Biochemist: An arginine in one of the target's loops faces our starting nanobody. The target is a lipoyl domain-containing protein from Flammeovirga, possibly just one domain of it.

Target: MIGKLLKSIFGTGDDTKIEERPKRTNYHRNEPPSTIIMPRISDDITSCKIVEWKIKVGDKIDVGSIVAEVDTNKATFEIESYEFGTVLHITNKKEIDIDEMMCIIGNPDDDISPLLND

Starting nanobody: QVQLQESGGGLVQAGGSLRLSCAASGRTFRIAAMGWFRQAPGKEREFVAAVRWSTGSTYYADSVKGRFTISRDNAKNTVFLQMNSLKPEDTAVYYCAGAEVVLRLSSQEIYLYWGKGTQVTVSS

Predicted complex (target, then binder):
Amino acid sequence: MIGKLLKSIFGTGDDTKIEERPKRTNYHRNEPPSTIIMPRISDDITSCKIVEWKIKVGDKIDVGSIVAEVDTNKATFEIESYEFGTVLHITNKKEIDIDEMMCIIGNPDDDISPLLND
Amino acid sequence: QVQLQESGGGLVQAGGSLRLSCAASGRTFRIAAMGWFRQAPGKEREFVAAVRWSTGSTYYADSVKGRFTISRDNAKNTVFLQMNSLKPEDTAVYYCAGAEVVLRLSSQEIYLYWGKGTQVTVSS
């Protein structure tokens, strides 16, 4: 059960205080399906390009799981999930506007039609 | 979208302690990191401490390491700054700040949400 993410712990400002949380054993949600949206970075960034998806439909994920690596003209960074559950849908867009849906998290049999446009 | 409110500032003698609190409200699911900055009269605003929300990892300015501790409430939406062994040079307005990304946590440009600040005055 011992594991540790050691990425970016070398160099100034990095530390070893990053601790692996216990893995979730029950991914069943008591809430409707939810979306992960593209976060705001700064006032002048309006969209981000997907460099790499770190999830696939069917994956079980937890809060803090990395869903994608994204790029702007100024930086690259990793997008974290704020939901736990099962990945039900991932957008096929390569460039995603700020606040736009990236993926949908829920229970395997959830109806996600209301979260998809029209 | 997110509102931040600081509390806990005041007047304290050198060597003393204070604990600052910052409560977040609104669409708090957007917060990936929270931090504290401070601004002394005539100085630029400077980084004090930050916490990454998902992991609880903490980061400190060199000037406060070993004296200040940032923490968060287990129920989330609140962060604290415990300030021990206070010095007159710690006198400043302290600001709580929130970011939607984890990038360079010491850089104020990633923080989109700011409280109004709370005054900390350390007398000698």

Structural biologist: That is target Arg40. All structures and binding changes here are computational predictions, unconfirmed by measurement. Numbering runs sequentially along each chain, without an antibody scheme. Edited residues belong to the binder, and the partners I name belong to the target. Our template is the best design so far, initially the starting nanobody.

Biochemist: In T58D+E100Y, Thr58 grazes Asp15, while Glu100 in CDR3 lies against Arg40 and hydrogen-bonds to its backbone. Beneficial, detrimental or neutral?

Structural biologist: Strongly detrimental, by prediction. No reliable binding geometry emerges. Removing an acid beside Arg40 and adding one near Asp15 could both be electrostatically unfavorable.

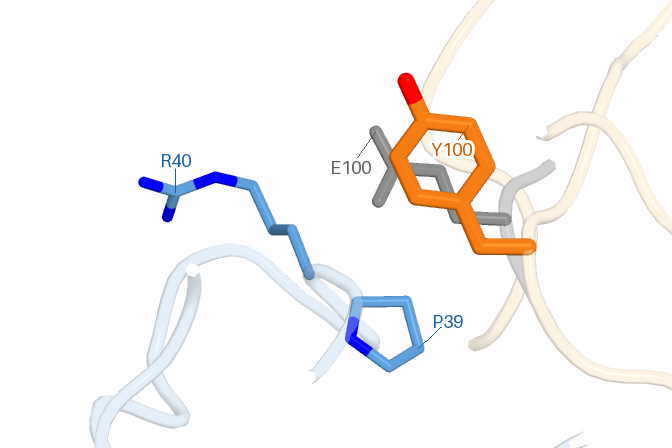
E100Y with target Pro39 and Arg40, showing the old side chain in gray, the new in orange and target residues in blue. Each close-up shows one of several predicted models, with close polar atoms joined by dashes; the description keeps to bonds found in a majority of the models.

Biochemist: Is S57L+L103V+I110V a better binder? Ser57 brushes Ile18, Leu103 skims Ala75, Thr76 and Phe77, and Ile110 just reaches Ile41.

Structural biologist: No, it is predicted to be much poorer. The model cannot place it confidently, and such faint original contacts don't explain why.

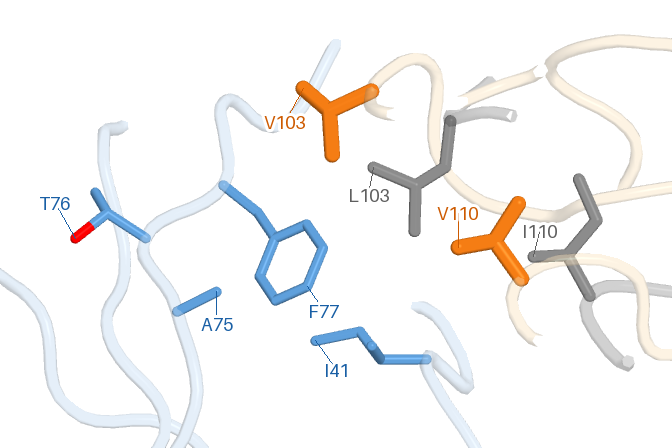
L103V and I110V with target Ile41, Ala75, Thr76 and Phe77.

Biochemist: S57E+L103S replaces two of those same lightly touching residues. Which way does affinity move?

Structural biologist: Upward, in the prediction, so this becomes the template. Glu57 has no lasting partner, but Ser103 rests on Phe77. The binder shifts, bringing its Val102 against Glu80 and its Leu112 against Ser42. That reseating may explain the gain.

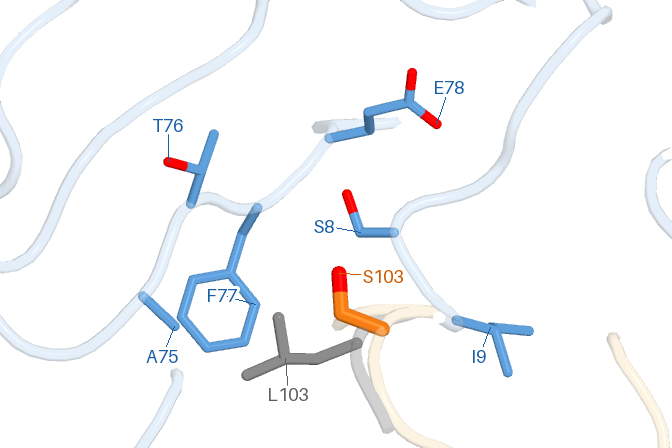
L103S with target Ala75, Thr76, Phe77 and Glu78.

Biochemist: Suppose we introduce F29L+R52K+S103D. Phe29 in CDR1 contacts Tyr82, Arg52 in CDR2 salt-bridges Glu80 and hydrogen-bonds to the Gly64 backbone, and Ser103 meets Phe77.

Structural biologist: Predicted binding weakens sharply. The binder moves, Leu29 loses Tyr82, and Lys52 keeps only the salt bridge. Asp103 still meets Phe77, though an aromatic face probably suits a charge poorly. New contacts from binder Arg30 and Arg104 apparently don't compensate.

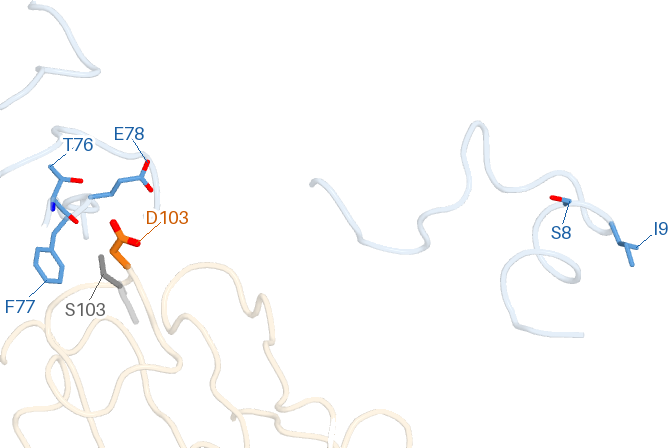
S103D with target Thr76, Phe77 and Glu78.

Biochemist: What is the expected effect of S54A+V101R? Ser54 touches Val63 and hydrogen-bonds to Glu80; Val101 nestles against Pro39, Ile41 and Phe77.

Structural biologist: It is expected to diminish binding greatly, and no dependable complex appears. I suspect that hydrophobic patch accommodates a long, charged arginine badly.

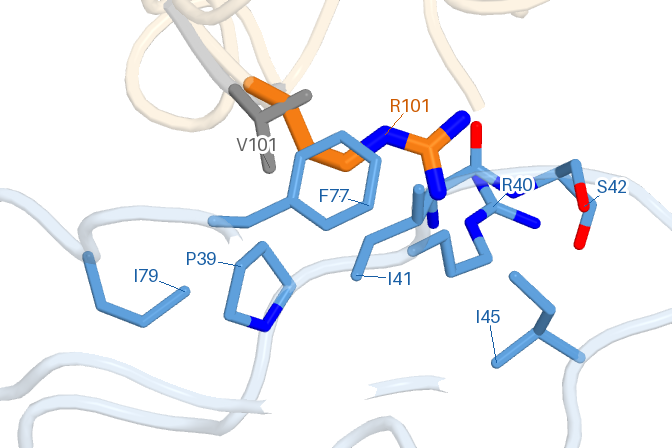
V101R laid onto the template's pose, with target Pro39, Ile41 and Phe77.

Biochemist: Would R52K+I110N bind better or worse? Arg52 holds Gly64 and Glu80, while Ile110 grazes Ile41 and Phe77.

Structural biologist: Far worse than the template, as modelled. The binder shifts and Asn110 only brushes Phe77. Lys52 again keeps Glu80 but loses Gly64, suggesting that arginine's branched tip serves both partners better than a single amine.

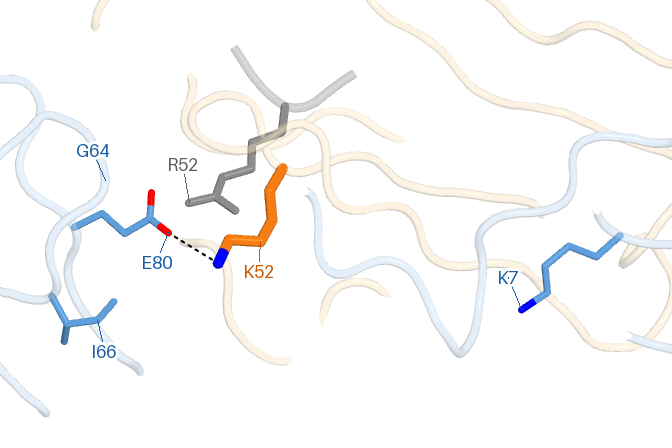
R52K with target Gly64 and Glu80.

Biochemist: How would you label T55Q+E100D? Thr55 skims Arg21. In this template, Glu100 salt-bridges Arg40 as well as lying against it and bonding to its backbone.

Structural biologist: Very detrimental, computationally. In a shifted complex, Gln55 grazes Arg21 and Gly64, and Asp100 hardly reaches Pro39 and Arg40. Aspartate keeps the charge but is one carbon shorter, perhaps too short for those bonds.

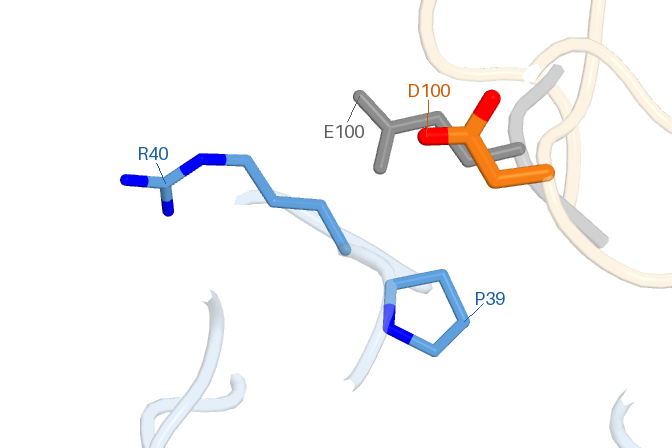
E100D with target Pro39 and Arg40.

Biochemist: Is T55D+E100F+R104S an improvement? Thr55 lightly touches Arg21, Glu100 grips Arg40, and Arg104 has no regular partner.

Structural biologist: No, it is a far poorer binder by prediction, with no trustworthy placement. Phenylalanine's side chain offers Arg40 neither charge nor hydrogen bonds, though the other edits may contribute.

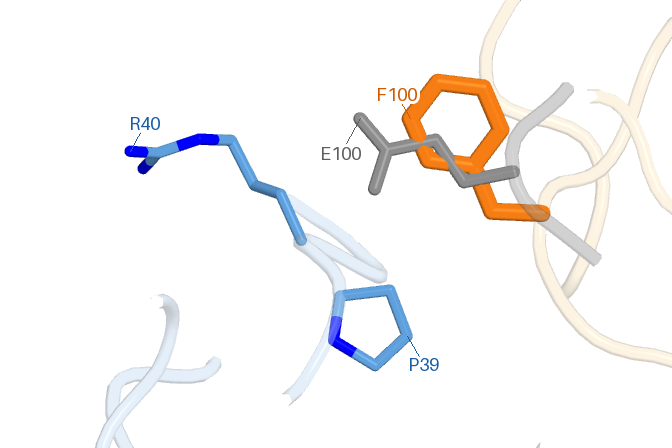
E100F with target Pro39 and Arg40.

Biochemist: E100Q+S103L changes the Arg40 partner and restores leucine where serine meets Phe77. In which direction does affinity go?

Structural biologist: Computed affinity drops steeply. The binder shifts, with Leu103 on Phe77. Gln100 contacts Pro39 and Arg40 and keeps the backbone hydrogen bond, but loses the salt bridge. Charge may therefore matter alongside length, although the leucine also undoes part of an earlier favorable pair.

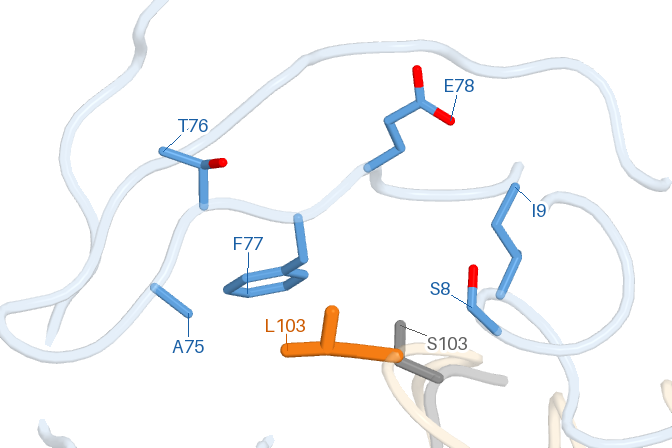
S103L with target Ala75, Thr76 and Phe77.

Biochemist: What would happen with S103L+L112K? Ser103 sits on Phe77, and Leu112 lies across Arg40, Ile41 and Ser42.

Structural biologist: Binding would probably weaken greatly; the model finds no convincing arrangement. Lysine would put positive charge beside Arg40 and sacrifice hydrophobic contact with Ile41, a plausible cause.

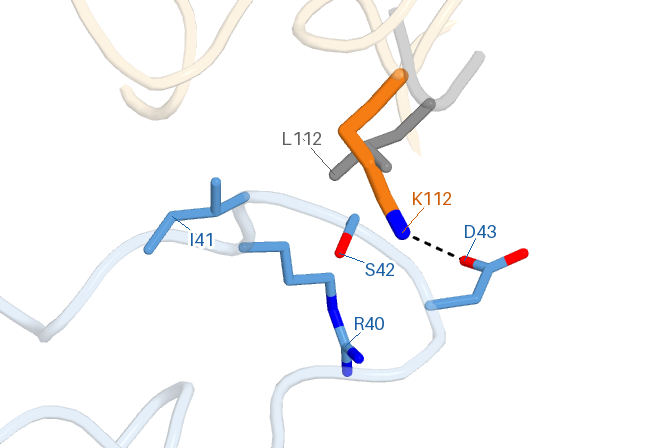
L112K with target Arg40, Ile41 and Ser42.

Biochemist: What do you expect from S54A+S103Y+I110Y? Ser54 engages Val63 and Glu80, Ser103 meets Phe77, and Ile110 brushes Ile41 and Phe77.

Structural biologist: It is expected to enhance binding, and becomes the template. The binder resettles, with Tyr103 against Ala75 and Phe77, and Tyr110 against Ile41 and Phe77. Their rings plausibly cover this hydrophobic surface better. Ala54 gives up Glu80, keeps Val63 and makes a backbone hydrogen bond to Arg21. No edit earns sole credit, but tolerating alanine here points toward V101R as the earlier problem.

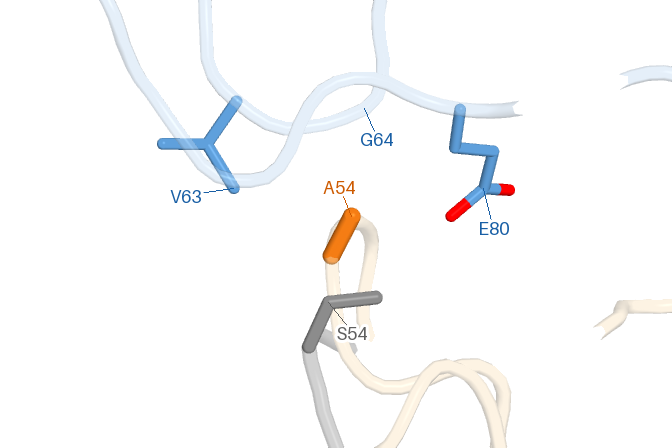
S54A with target Val63, Gly64 and Glu80.

Biochemist: Does A54L+S106N bind better or worse? Ala54 has those Arg21 and Val63 contacts, while Ser106 has no stable ones.

Structural biologist: Worse than the template, in the prediction. Asn106 stays unengaged. Leu54 touches Val63, Gly64, Glu80 and Tyr82, but loses the Arg21 bond. Its bulk may crowd the site despite the added contact.

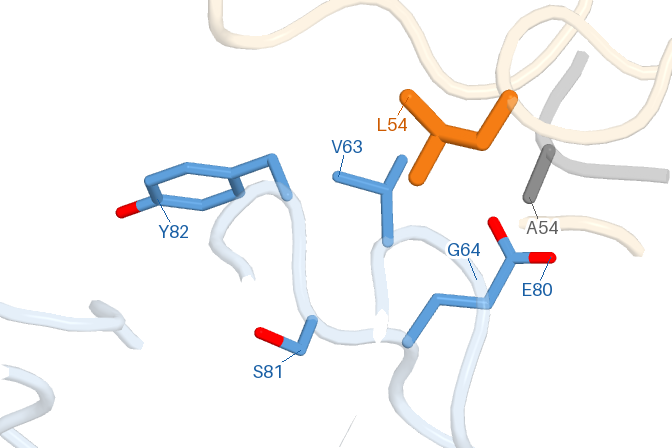
A54L with target Val63, Gly64, Glu80 and Tyr82.

Biochemist: Which label fits A32Y+Y59M? Ala32 in CDR1 just reaches Glu80, and Tyr59 in CDR2 leans on Thr16.

Structural biologist: Heavily detrimental, as computed. Tyr32 contacts Glu80 and Tyr82 and hydrogen-bonds to the Glu80 backbone, and binder Glu57 picks up Phe10. However, Met59 loses Thr16 and binder Val101 leaves Pro39. The new ring may disturb neighboring packing, or the lost one may matter more.

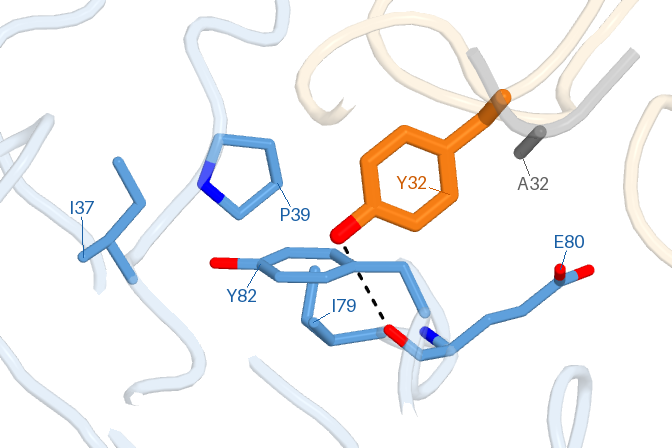
A32Y with target Pro39, Glu80 and Tyr82.

Biochemist: Is F29Y+L112S+Y113I the better binder? Phe29 rests on Ile37 and Tyr82, Leu112 spans Arg40 through Ser42, and Tyr113 grazes Arg40.

Structural biologist: No, it is predicted to be poorer. After a shift, Tyr29 keeps only Tyr82, Ser112 scarcely reaches Arg40, and Ile113 has no consistent partner. Lost hydrophobic packing is a likely reason.

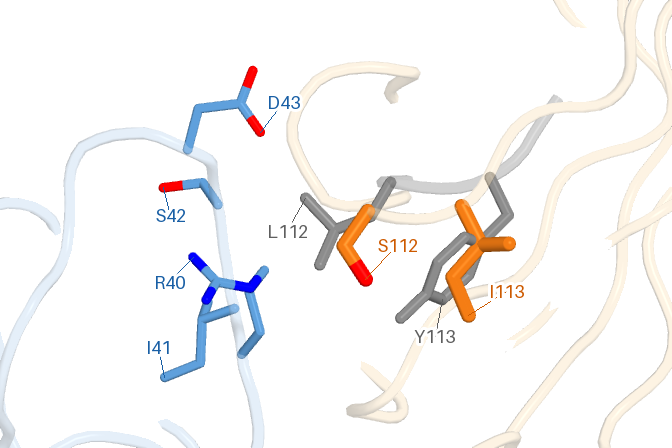
L112S and Y113I with target Arg40, Ile41 and Ser42.

Biochemist: Where does T58K+S106L take affinity? Thr58 brushes Lys17, and Ser106 holds nothing steadily.

Structural biologist: In neither direction; predicted affinity is about unchanged, and the template stays. Lys58 only skims Asp14 and Leu106 remains free, so both seem peripheral.

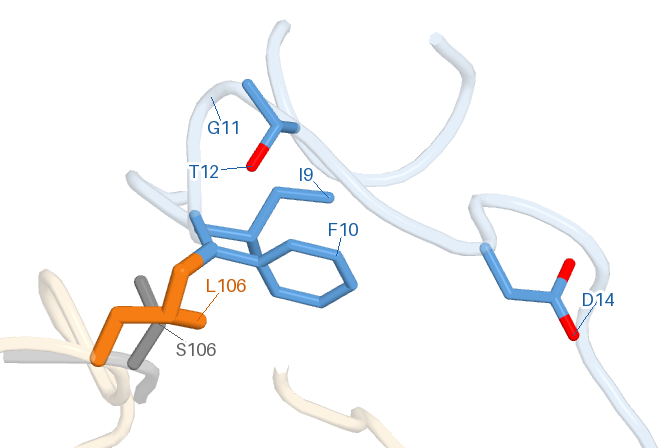
S106L with target Ile9, Phe10 and Asp14.

Biochemist: Suppose we make E100W+L105V. Glu100 lies against Arg40 and bonds to its backbone; Leu105 has no persistent contact.

Structural biologist: Modelled binding falls sharply. Val105 stays unengaged, and Trp100 trades Arg40 for Pro39. As the binder shifts, its Phe29 loses Ile37 and its Leu112 loses Ile41, although its Arg30 gains Ile37 and Tyr82. The bulky ring probably unsettles the wider interface.

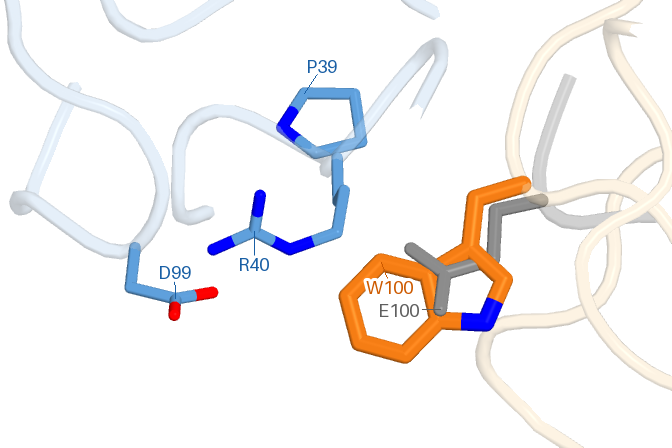
E100W with target Pro39, Arg40 and Asp99.

Biochemist: Which design comes out best overall?

Structural biologist: The one carrying S54A+S57E+L103Y+I110Y, predicted to bind far better than the start, with a confidently modelled interface.

Final nanobody: QVQLQESGGGLVQAGGSLRLSCAASGRTFRIAAMGWFRQAPGKEREFVAAVRWATGETYYADSVKGRFTISRDNAKNTVFLQMNSLKPEDTAVYYCAGAEVVYRLSSQEYYLYWGKGTQVTVSS

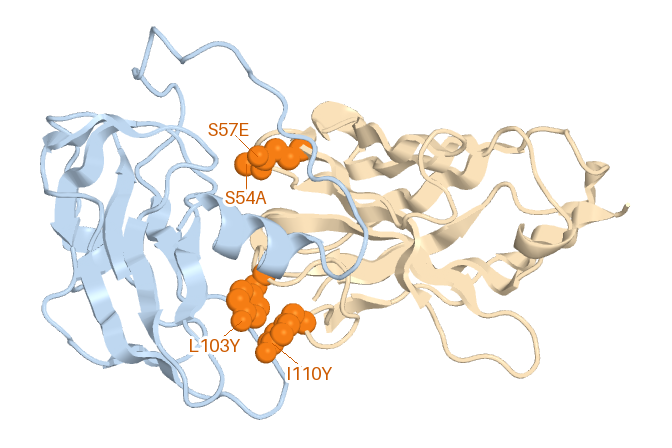
The whole final complex, with the target pale blue, the binder pale orange and side chains that differ from the start as orange spheres.

Biochemist: So what does this target want from a binder?

Structural biologist: The predictions favor hydrophobic cover for target Pro39, Ile41 and Phe77, supplied by binder Val101, Tyr103, Tyr110 and Leu112. They favor glutamate at binder position 100 for Arg40, arginine at 52 for Glu80 and Gly64, phenylalanine at 29 for Ile37 and Tyr82, and a small residue at 54 beside Val63. Around these, binder Tyr59 meets Thr16, while binder Arg30, Lys65 and Glu109 form salt bridges with target Asp99, Asp15 and Lys74, respectively.

They disfavor replacing binder Glu100 or Arg52, even conservatively, putting positive charge at 101 or 112, and adding bulk at 32 or 54. Because every variant combines edits, each of these preferences remains an inference.